Side-chain swaps in an antibody Fv against KhpA

The target is the RNA-binding protein KhpA from an Armatimonadota bacterium.

Target sequence: MGYGEFVEYCVKGLVANPEAVDIEVIEEGDAYVVRIKTDPEDVGKVIGKNGRLITAIRSIVSAAAEKKGEKAFVKVLTDSDE

Starting antibody Fv: VH: QVQLQQSGGGSVKPGGSLKLSCSASGFTSRSFFMSWVRQTPEKRLEWVASMINGGVESYPDTVKGRFTISRDTVKNIVYLQMSSLRSEDTAMYYCVRKYKGPHYWGQGTTVTVSS VL: DVLLTQTPLSLPVSLGEQASISCRSSQSLLQLGGEDNLEWYLQKPGQSPKLLIYKVSNRFSGVPDRFSGSGSGTDFTLKISRVEAEDLGIYYCFQGDDIPLTFGGGTKLEIK

The predicted pose of the binder on its target:
Amino acid sequence: MGYGEFVEYCVKGLVANPEAVDIEVIEEGDAYVVRIKTDPEDVGKVIGKNGRLITAIRSIVSAAAEKKGEKAFVKVLTDSDE
Amino acid sequence: QVQLQQSGGGSVKPGGSLKLSCSASGFTSRSFFMSWVRQTPEKRLEWVASMINGGVESYPDTVKGRFTISRDTVKNIVYLQMSSLRSEDTAMYYCVRKYKGPHYWGQGTTVTVSS
Amino acid sequence: DVLLTQTPLSLPVSLGEQASISCRSSQSLLQLGGEDNLEWYLQKPGQSPKLLIYKVSNRFSGVPDRFSGSGSGTDFTLKISRVEAEDLGIYYCFQGDDIPLTFGGGTKLEIK
Repeated sequence: MGYGEFVEYCVKGLVANPEAVDIEVIEEGDAYVVRIKTDPEDVGKVIGKNGRLITAIRSIVSAAAEKKGEKAFVKVLTDSDE
Repeated sequence: QVQLQQSGGGSVKPGGSLKLSCSASGFTSRSFFMSWVRQTPEKRLEWVASMINGGVESYPDTVKGRFTISRDTVKNIVYLQMSSLRSEDTAMYYCVRKYKGPHYWGQGTTVTVSS
Repeated sequence: DVLLTQTPLSLPVSLGEQASISCRSSQSLLQLGGEDNLEWYLQKPGQSPKLLIYKVSNRFSGVPDRFSGSGSGTDFTLKISRVEAEDLGIYYCFQGDDIPLTFGGGTKLEIK
């Protein structure tokens, strides 16, 4: 399954600086976490008004994971998470 | 070290307008997630606006179209423009910013909407 | 939207007693990014809310160690091991890492 590939495709289509997009998929416990790193000025473009864009991405990833008997979460990384 | 200093506020009649200000100092993070939260006279806390990097704004339906969050990046000031004010908008208004884990709050500014 | 429900609404205690406040979320906070990012605040009379605990269990700078937070997913607890007079006020739980930002309804800690 291409969680990272799907999220990368979506995110690169949303941001002003696609060359700064870095997607990493890690395993934590029984789940995958798709970590999104972008140019800081593009964070809002991934999240969207009222969180609508990131919620849509999370919903699709979660549905795809459930169909495979897996758990997958999506996180937008910021320097606020340090 | 980090500080959010608020100003503005006051009393207005229904239908009036006010602009609140929140001046930020000491924040070095390139990420920006600033919100306005209000506390009603009943002590209920409610979110009313957010701005994230890139100027993306979010609002609950209760204030959408009446409140606008904006930013002066040179002065490091975030504003809340409130229009078409109603009595239910009477509250203490706080600016809130996530910074390296926790959220930091301004001191609060009172807004009273009454005839 | 993540609904946070606090119990009890009012908690009368004697000084020196332990107090326990519950916050339950309508959906797992892990779904917001694989982490439990729940905060606890105390609002003393006449003051703004002040941060006590962030990321469930981390005490903010200057917060006494009699305050502790625990929980995960949907169920979270704030405990005060020995209530002092300066602990009186309204306690709120909060999640603010995702929009909309949501708060618990508050728990008033007061002396019997």

Every structure and outcome here is a computed prediction, not an experimental result.

For the H:Y59N + L:P100L variant, we'd expect binding to be much stronger than the starting design's. (H: and L: mark the antibody's heavy and light chains, each numbered sequentially; target residues have no prefix.) Position H:59 hydrogen-bonds to N50 through its backbone before and after, and neither residue at L:100 holds a steady contact. Nearby, L:D98 now rests against I47, and L:I99 against G51 and I54. The light chain's third loop may sit better, though neither swap can be credited alone. Both carry forward into the baseline, the best design so far.

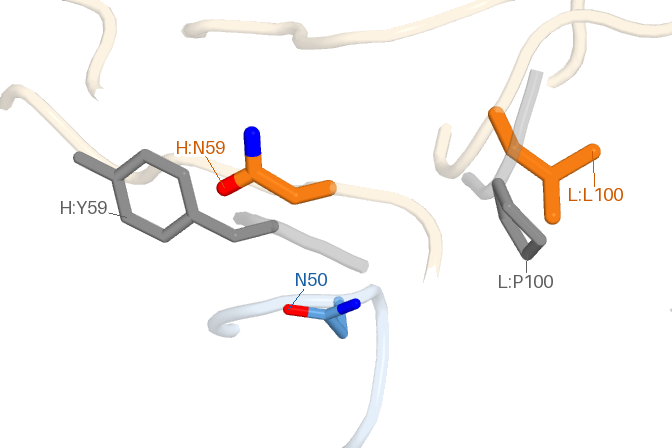
H:Y59N + L:P100L near N50, with old side chains gray, new ones orange and target residues blue. In every panel, a dashed line is a polar contact in that particular model; the discussion ignores those that don't recur across predictions.

With the L:I99L variant, the prediction is that it binds about as well as the baseline. Isoleucine lies against N50, G51 and I54, whereas leucine meets I47 and G51. These similar hydrophobic side chains seem to make an even trade, and the baseline stands.

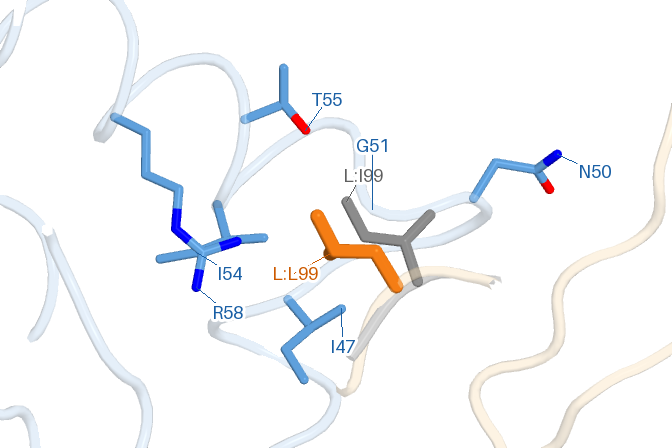
L:I99L among I47, N50, G51 and I54.

H:K100N + L:D98E, when placed in the baseline, leaves predicted binding about where it was. In the heavy chain's third loop, H:100 loses its backbone hydrogen bond with S80. Glutamate at L:98 keeps aspartate's contact with I47 and salt bridge to R58, while L:G33 gains a backbone hydrogen bond to R58. Either acid appears to suit that arginine. Neither swap is kept.

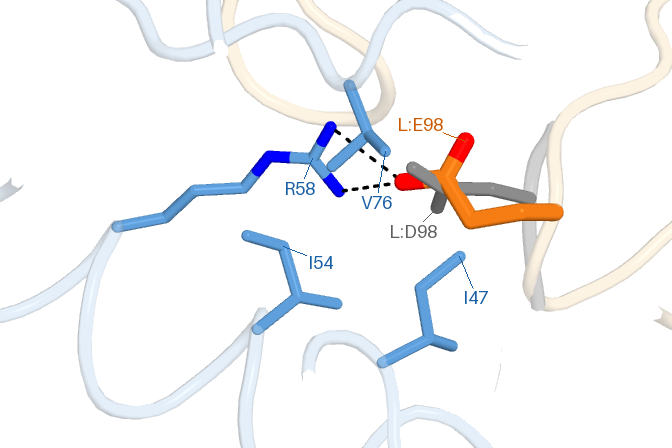
L:D98E with I47, I54, R58 and V76.

Here H:N53D is examined. Modelled binding is essentially unaffected. This residue in the heavy chain's second loop still leans on P40, but exchanges hydrogen bonds to P40 and E41 for a backbone bond with G44. H:S31 also shifts some of its bonding from D79 to S80. Gains and losses seem to balance, and asparagine stays.

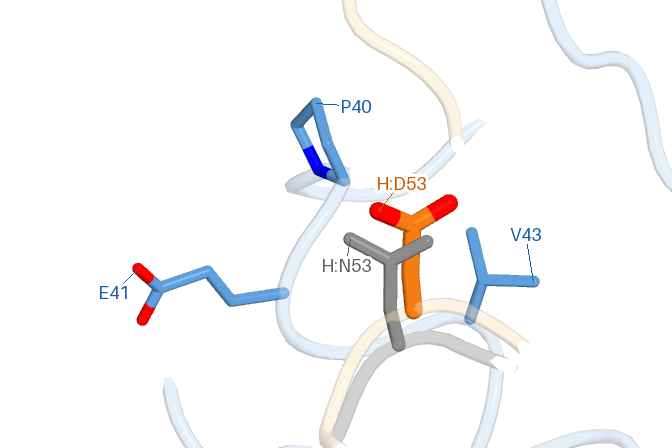
H:N53D beside P40, E41 and V43.

For the H:G101L + L:D36S variant, we'd expect binding to be far weaker than the baseline's. The backbone hydrogen bonds from H:G101 and H:K100 to S80 disappear, as does the salt bridge from H:K98 to D81. Glycine may permit a loop shape that leucine cannot adopt. Serine at L:36 also forfeits a salt bridge to K75, so either swap could be responsible. Both are dropped.

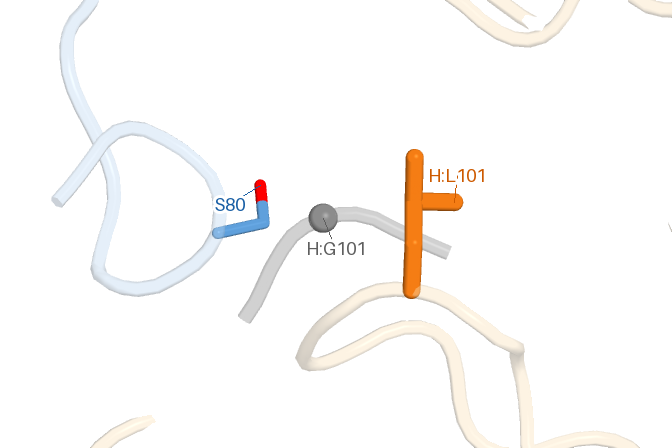
H:G101L near S80.

As for the L:L32N variant, it is predicted to bind about the same. Leucine, in the light chain's first loop, only grazes R58, and asparagine only grazes R58 and V74. Its neighbor L:Q31 loses contact with F73 at little apparent cost. The baseline is unchanged.

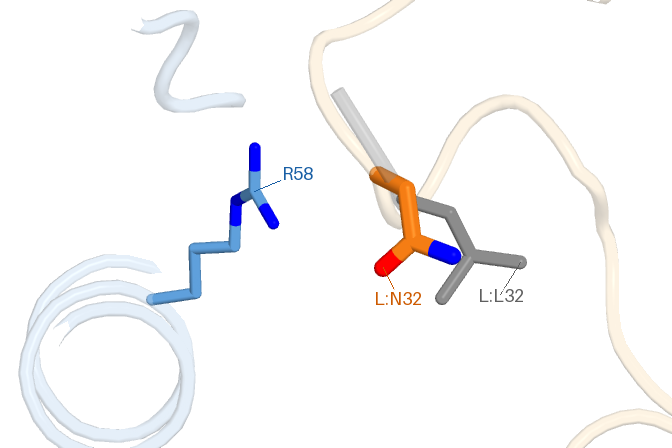
L:L32N next to R58.

Placing H:R30Y in the baseline shifts predicted binding unfavorably. Arginine, in the heavy chain's first loop, lies against P40 and hydrogen-bonds through its backbone to D79. Tyrosine makes no lasting contact, and the adjacent H:S31 loses its bonds to D79 too. The rigid ring probably unsettles this stretch of loop, so arginine stays.

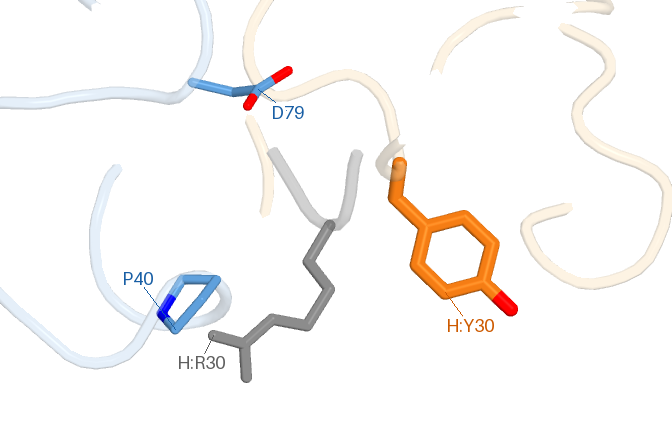
H:R30Y with P40 and D79.

Here H:Y99R + L:K55N is examined. Computed binding is greatly diminished, and the pair is discarded. H:99 goes from brushing S80 to brushing D81, while L:55 gives up faint contact with D81 and E82, along with a positive charge that may complement them. Farther off, H:R30 and H:S31 lose their hydrogen bonds to D79. That indirect loss could explain the drop, but cannot be traced to one swap.

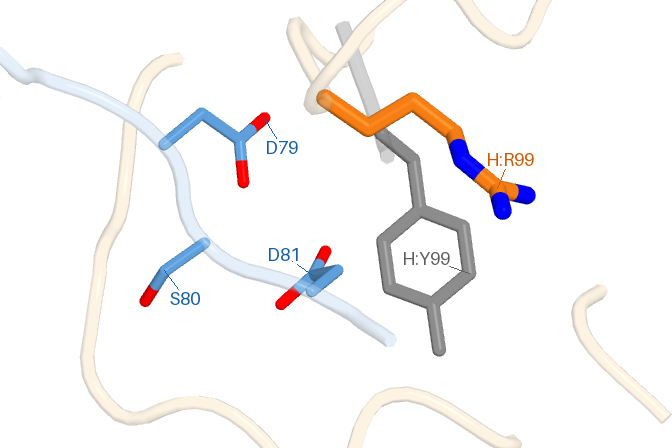
H:Y99R beside D79, S80 and D81.

For the H:S58N + L:D36E variant, we'd expect weaker binding than the baseline's. Asparagine preserves serine's contact with N50, including the hydrogen bond to its backbone, but H:N59 loses its own bond to N50. Glutamate at L:36 fails to hold K75 despite keeping the charge, and the salt bridge from L:D98 to R58 also goes. Extra length at either position may disturb the fit. Neither swap is retained.

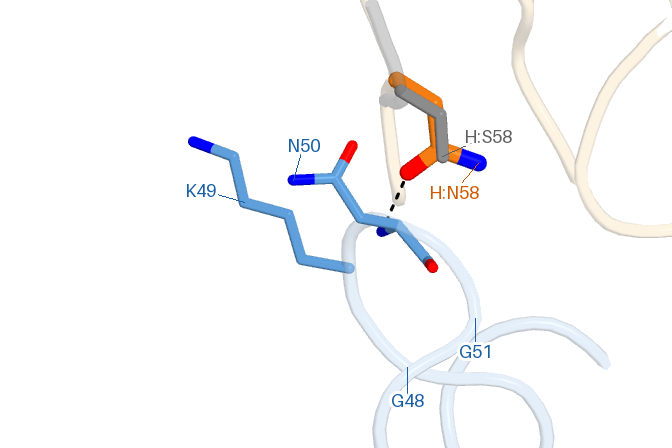
H:S58N by G48, K49, N50 and G51.

With the H:G54F + H:Y99L variant, the prediction is that it binds far worse. The original residues only skim E41 and S80, respectively. The variant has no reliably modelled position on the target, so contacts cannot explain the result. The baseline stands.

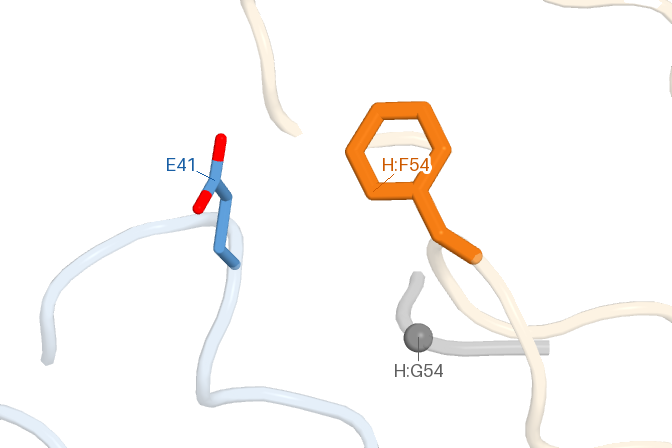
H:G54F near E41.

H:S58L, when placed in the baseline, moves predicted binding in the weaker direction. Leucine still touches N50 but has no hydroxyl to bond with its backbone. L:D98 loses I47, L:I99 loses G51, and H:K98 ends up near the similarly charged K75. These scattered changes suggest that bulk at H:58 nudges the interface out of place, and the swap is dropped.

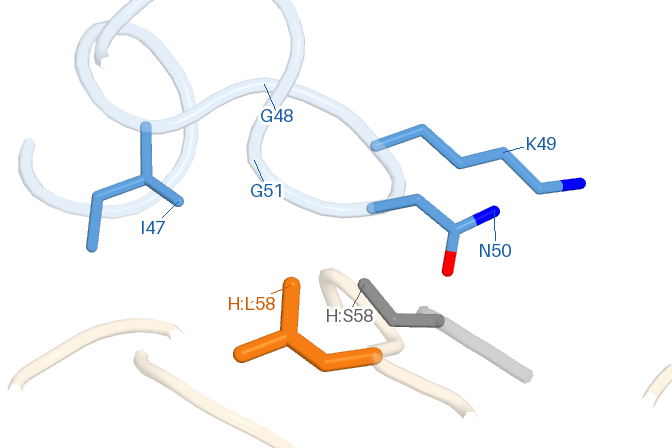
H:S58L alongside target residues I47 through G51.

Here H:S58A is examined. Predicted binding is greatly enhanced. Alanine also gives up the hydrogen bond while staying against N50, so that bond is evidently dispensable. H:R30 gains a salt bridge to D39, and L:I99 moves from G51 and I54 to I47. Set beside leucine, this suggests that a small side chain lets the antibody settle against the N50 loop, although the contacts only partly explain so large a gain. H:S58A joins the baseline.

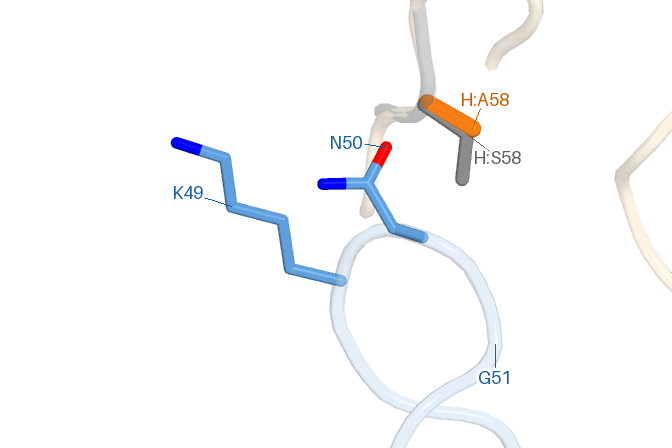
H:S58A with K49, N50 and G51.

For the L:G33K + L:D98G variant, we'd expect binding to be much weaker than the new baseline's. Glycine at L:98 loses both I47 and the R58 salt bridge. Lysine at L:33 finds no steady partner where glycine had skirted R58, V74 and K75, and L:D97 comes close to another acid, D81. Removing an acid and adding a base probably both suit this basic patch poorly. Neither is kept.

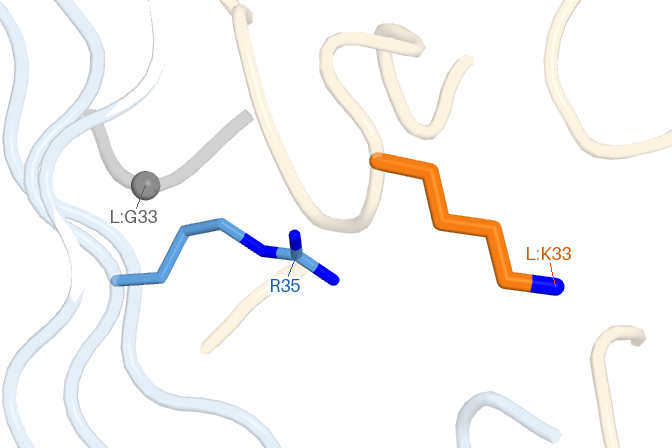
L:G33K with target R35, the old binder overlaid on the new pose.

As for the H:S31G + L:D98A variant, it is predicted to bind far worse. Glycine at H:31 makes backbone bonds to D79 and S80 but lacks serine's side-chain bond to D79. Alanine at L:98 still touches I47 but cannot pair with the charge of R58. New contacts from H:F33 to T78 and S80 apparently fail to offset these polar losses, and the pair is set aside.

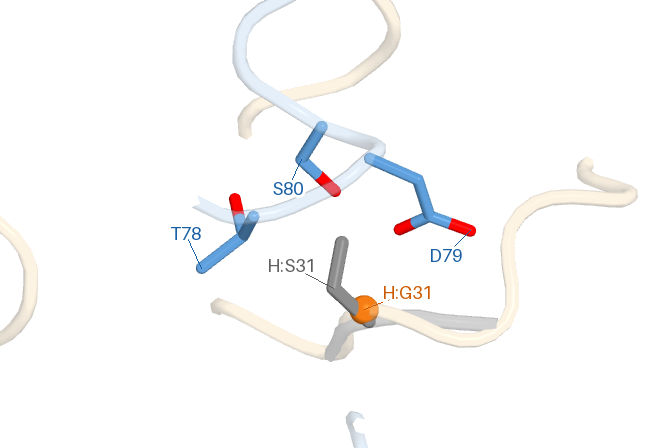
H:S31G beside T78, D79 and S80.

Putting H:S29K into the baseline leaves modelled binding roughly where it was. Serine lightly brushes D79 and S80, while lysine lies against D79 without forming a salt bridge. H:N53 meanwhile loses its hydrogen bond to P40. A positive charge near an acid does not guarantee a gain, and serine stays.

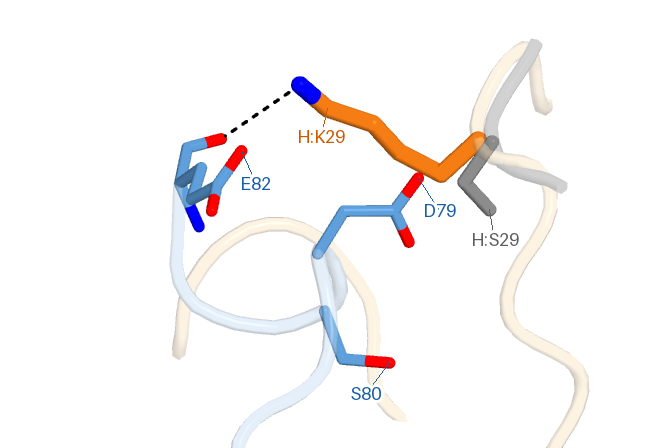
H:S29K near D79, S80 and E82.

Here L:L32Q + L:D98H is examined. Predicted binding is diminished. Glutamine at L:32 gains a backbone hydrogen bond to R58, and histidine keeps I47 while touching V76 and bonding to its backbone. The R58 salt bridge is lost, however, which plausibly outweighs these additions. Neither swap carries forward.

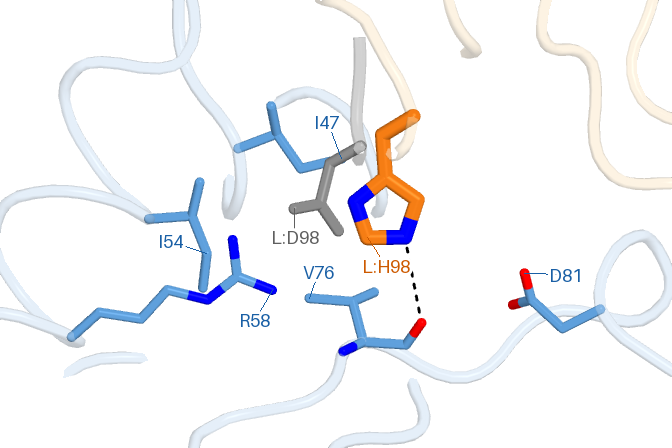
L:D98H among I47, I54, R58, V76 and D81.

The best design overall is H:S58A + H:Y59N + L:P100L, predicted to bind far more strongly than the starting antibody.

Final sequence: VH: QVQLQQSGGGSVKPGGSLKLSCSASGFTSRSFFMSWVRQTPEKRLEWVASMINGGVEANPDTVKGRFTISRDTVKNIVYLQMSSLRSEDTAMYYCVRKYKGPHYWGQGTTVTVSS VL: DVLLTQTPLSLPVSLGEQASISCRSSQSLLQLGGEDNLEWYLQKPGQSPKLLIYKVSNRFSGVPDRFSGSGSGTDFTLKISRVEAEDLGIYYCFQGDDILLTFGGGTKLEIK

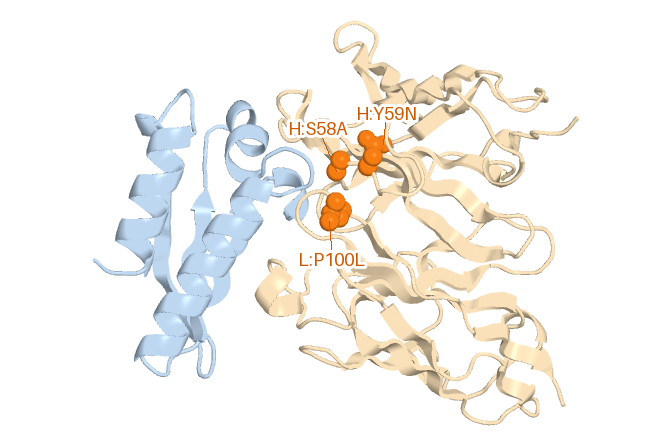
The whole final complex, with the target pale blue, the binder pale orange and side chains that differ from the start as orange spheres.

Against KhpA, the predictions favor a binder that holds both the acidic tail and the basic residues R58 and K75. On the tail, H:R30 and H:S31 hydrogen-bond to D79, H:K98 pairs with D81, and the backbones of H:K100 and H:G101 bond to S80. Arginine at H:30 also reaches D39 and P40. For the basic residues, the preference appears to be aspartate at L:36 facing K75 and either acid at L:98 facing R58. Every variant without an acid at L:98 is predicted to bind worse, though each carries a second swap.

Around G44, I47 and the N50 loop, the predictions favor nonpolar contacts from H:I52, H:V56 and isoleucine or leucine at L:99, together with the H:N59 and L:L100 pair. Small alanine at H:58 is the clearest individual preference. They argue against bulk at H:58 and tyrosine at H:30. More tentatively, because those swaps come in pairs, they also argue against enlarging the glycines at H:54, H:101 and L:33, or replacing H:S31, H:Y99 and L:K55.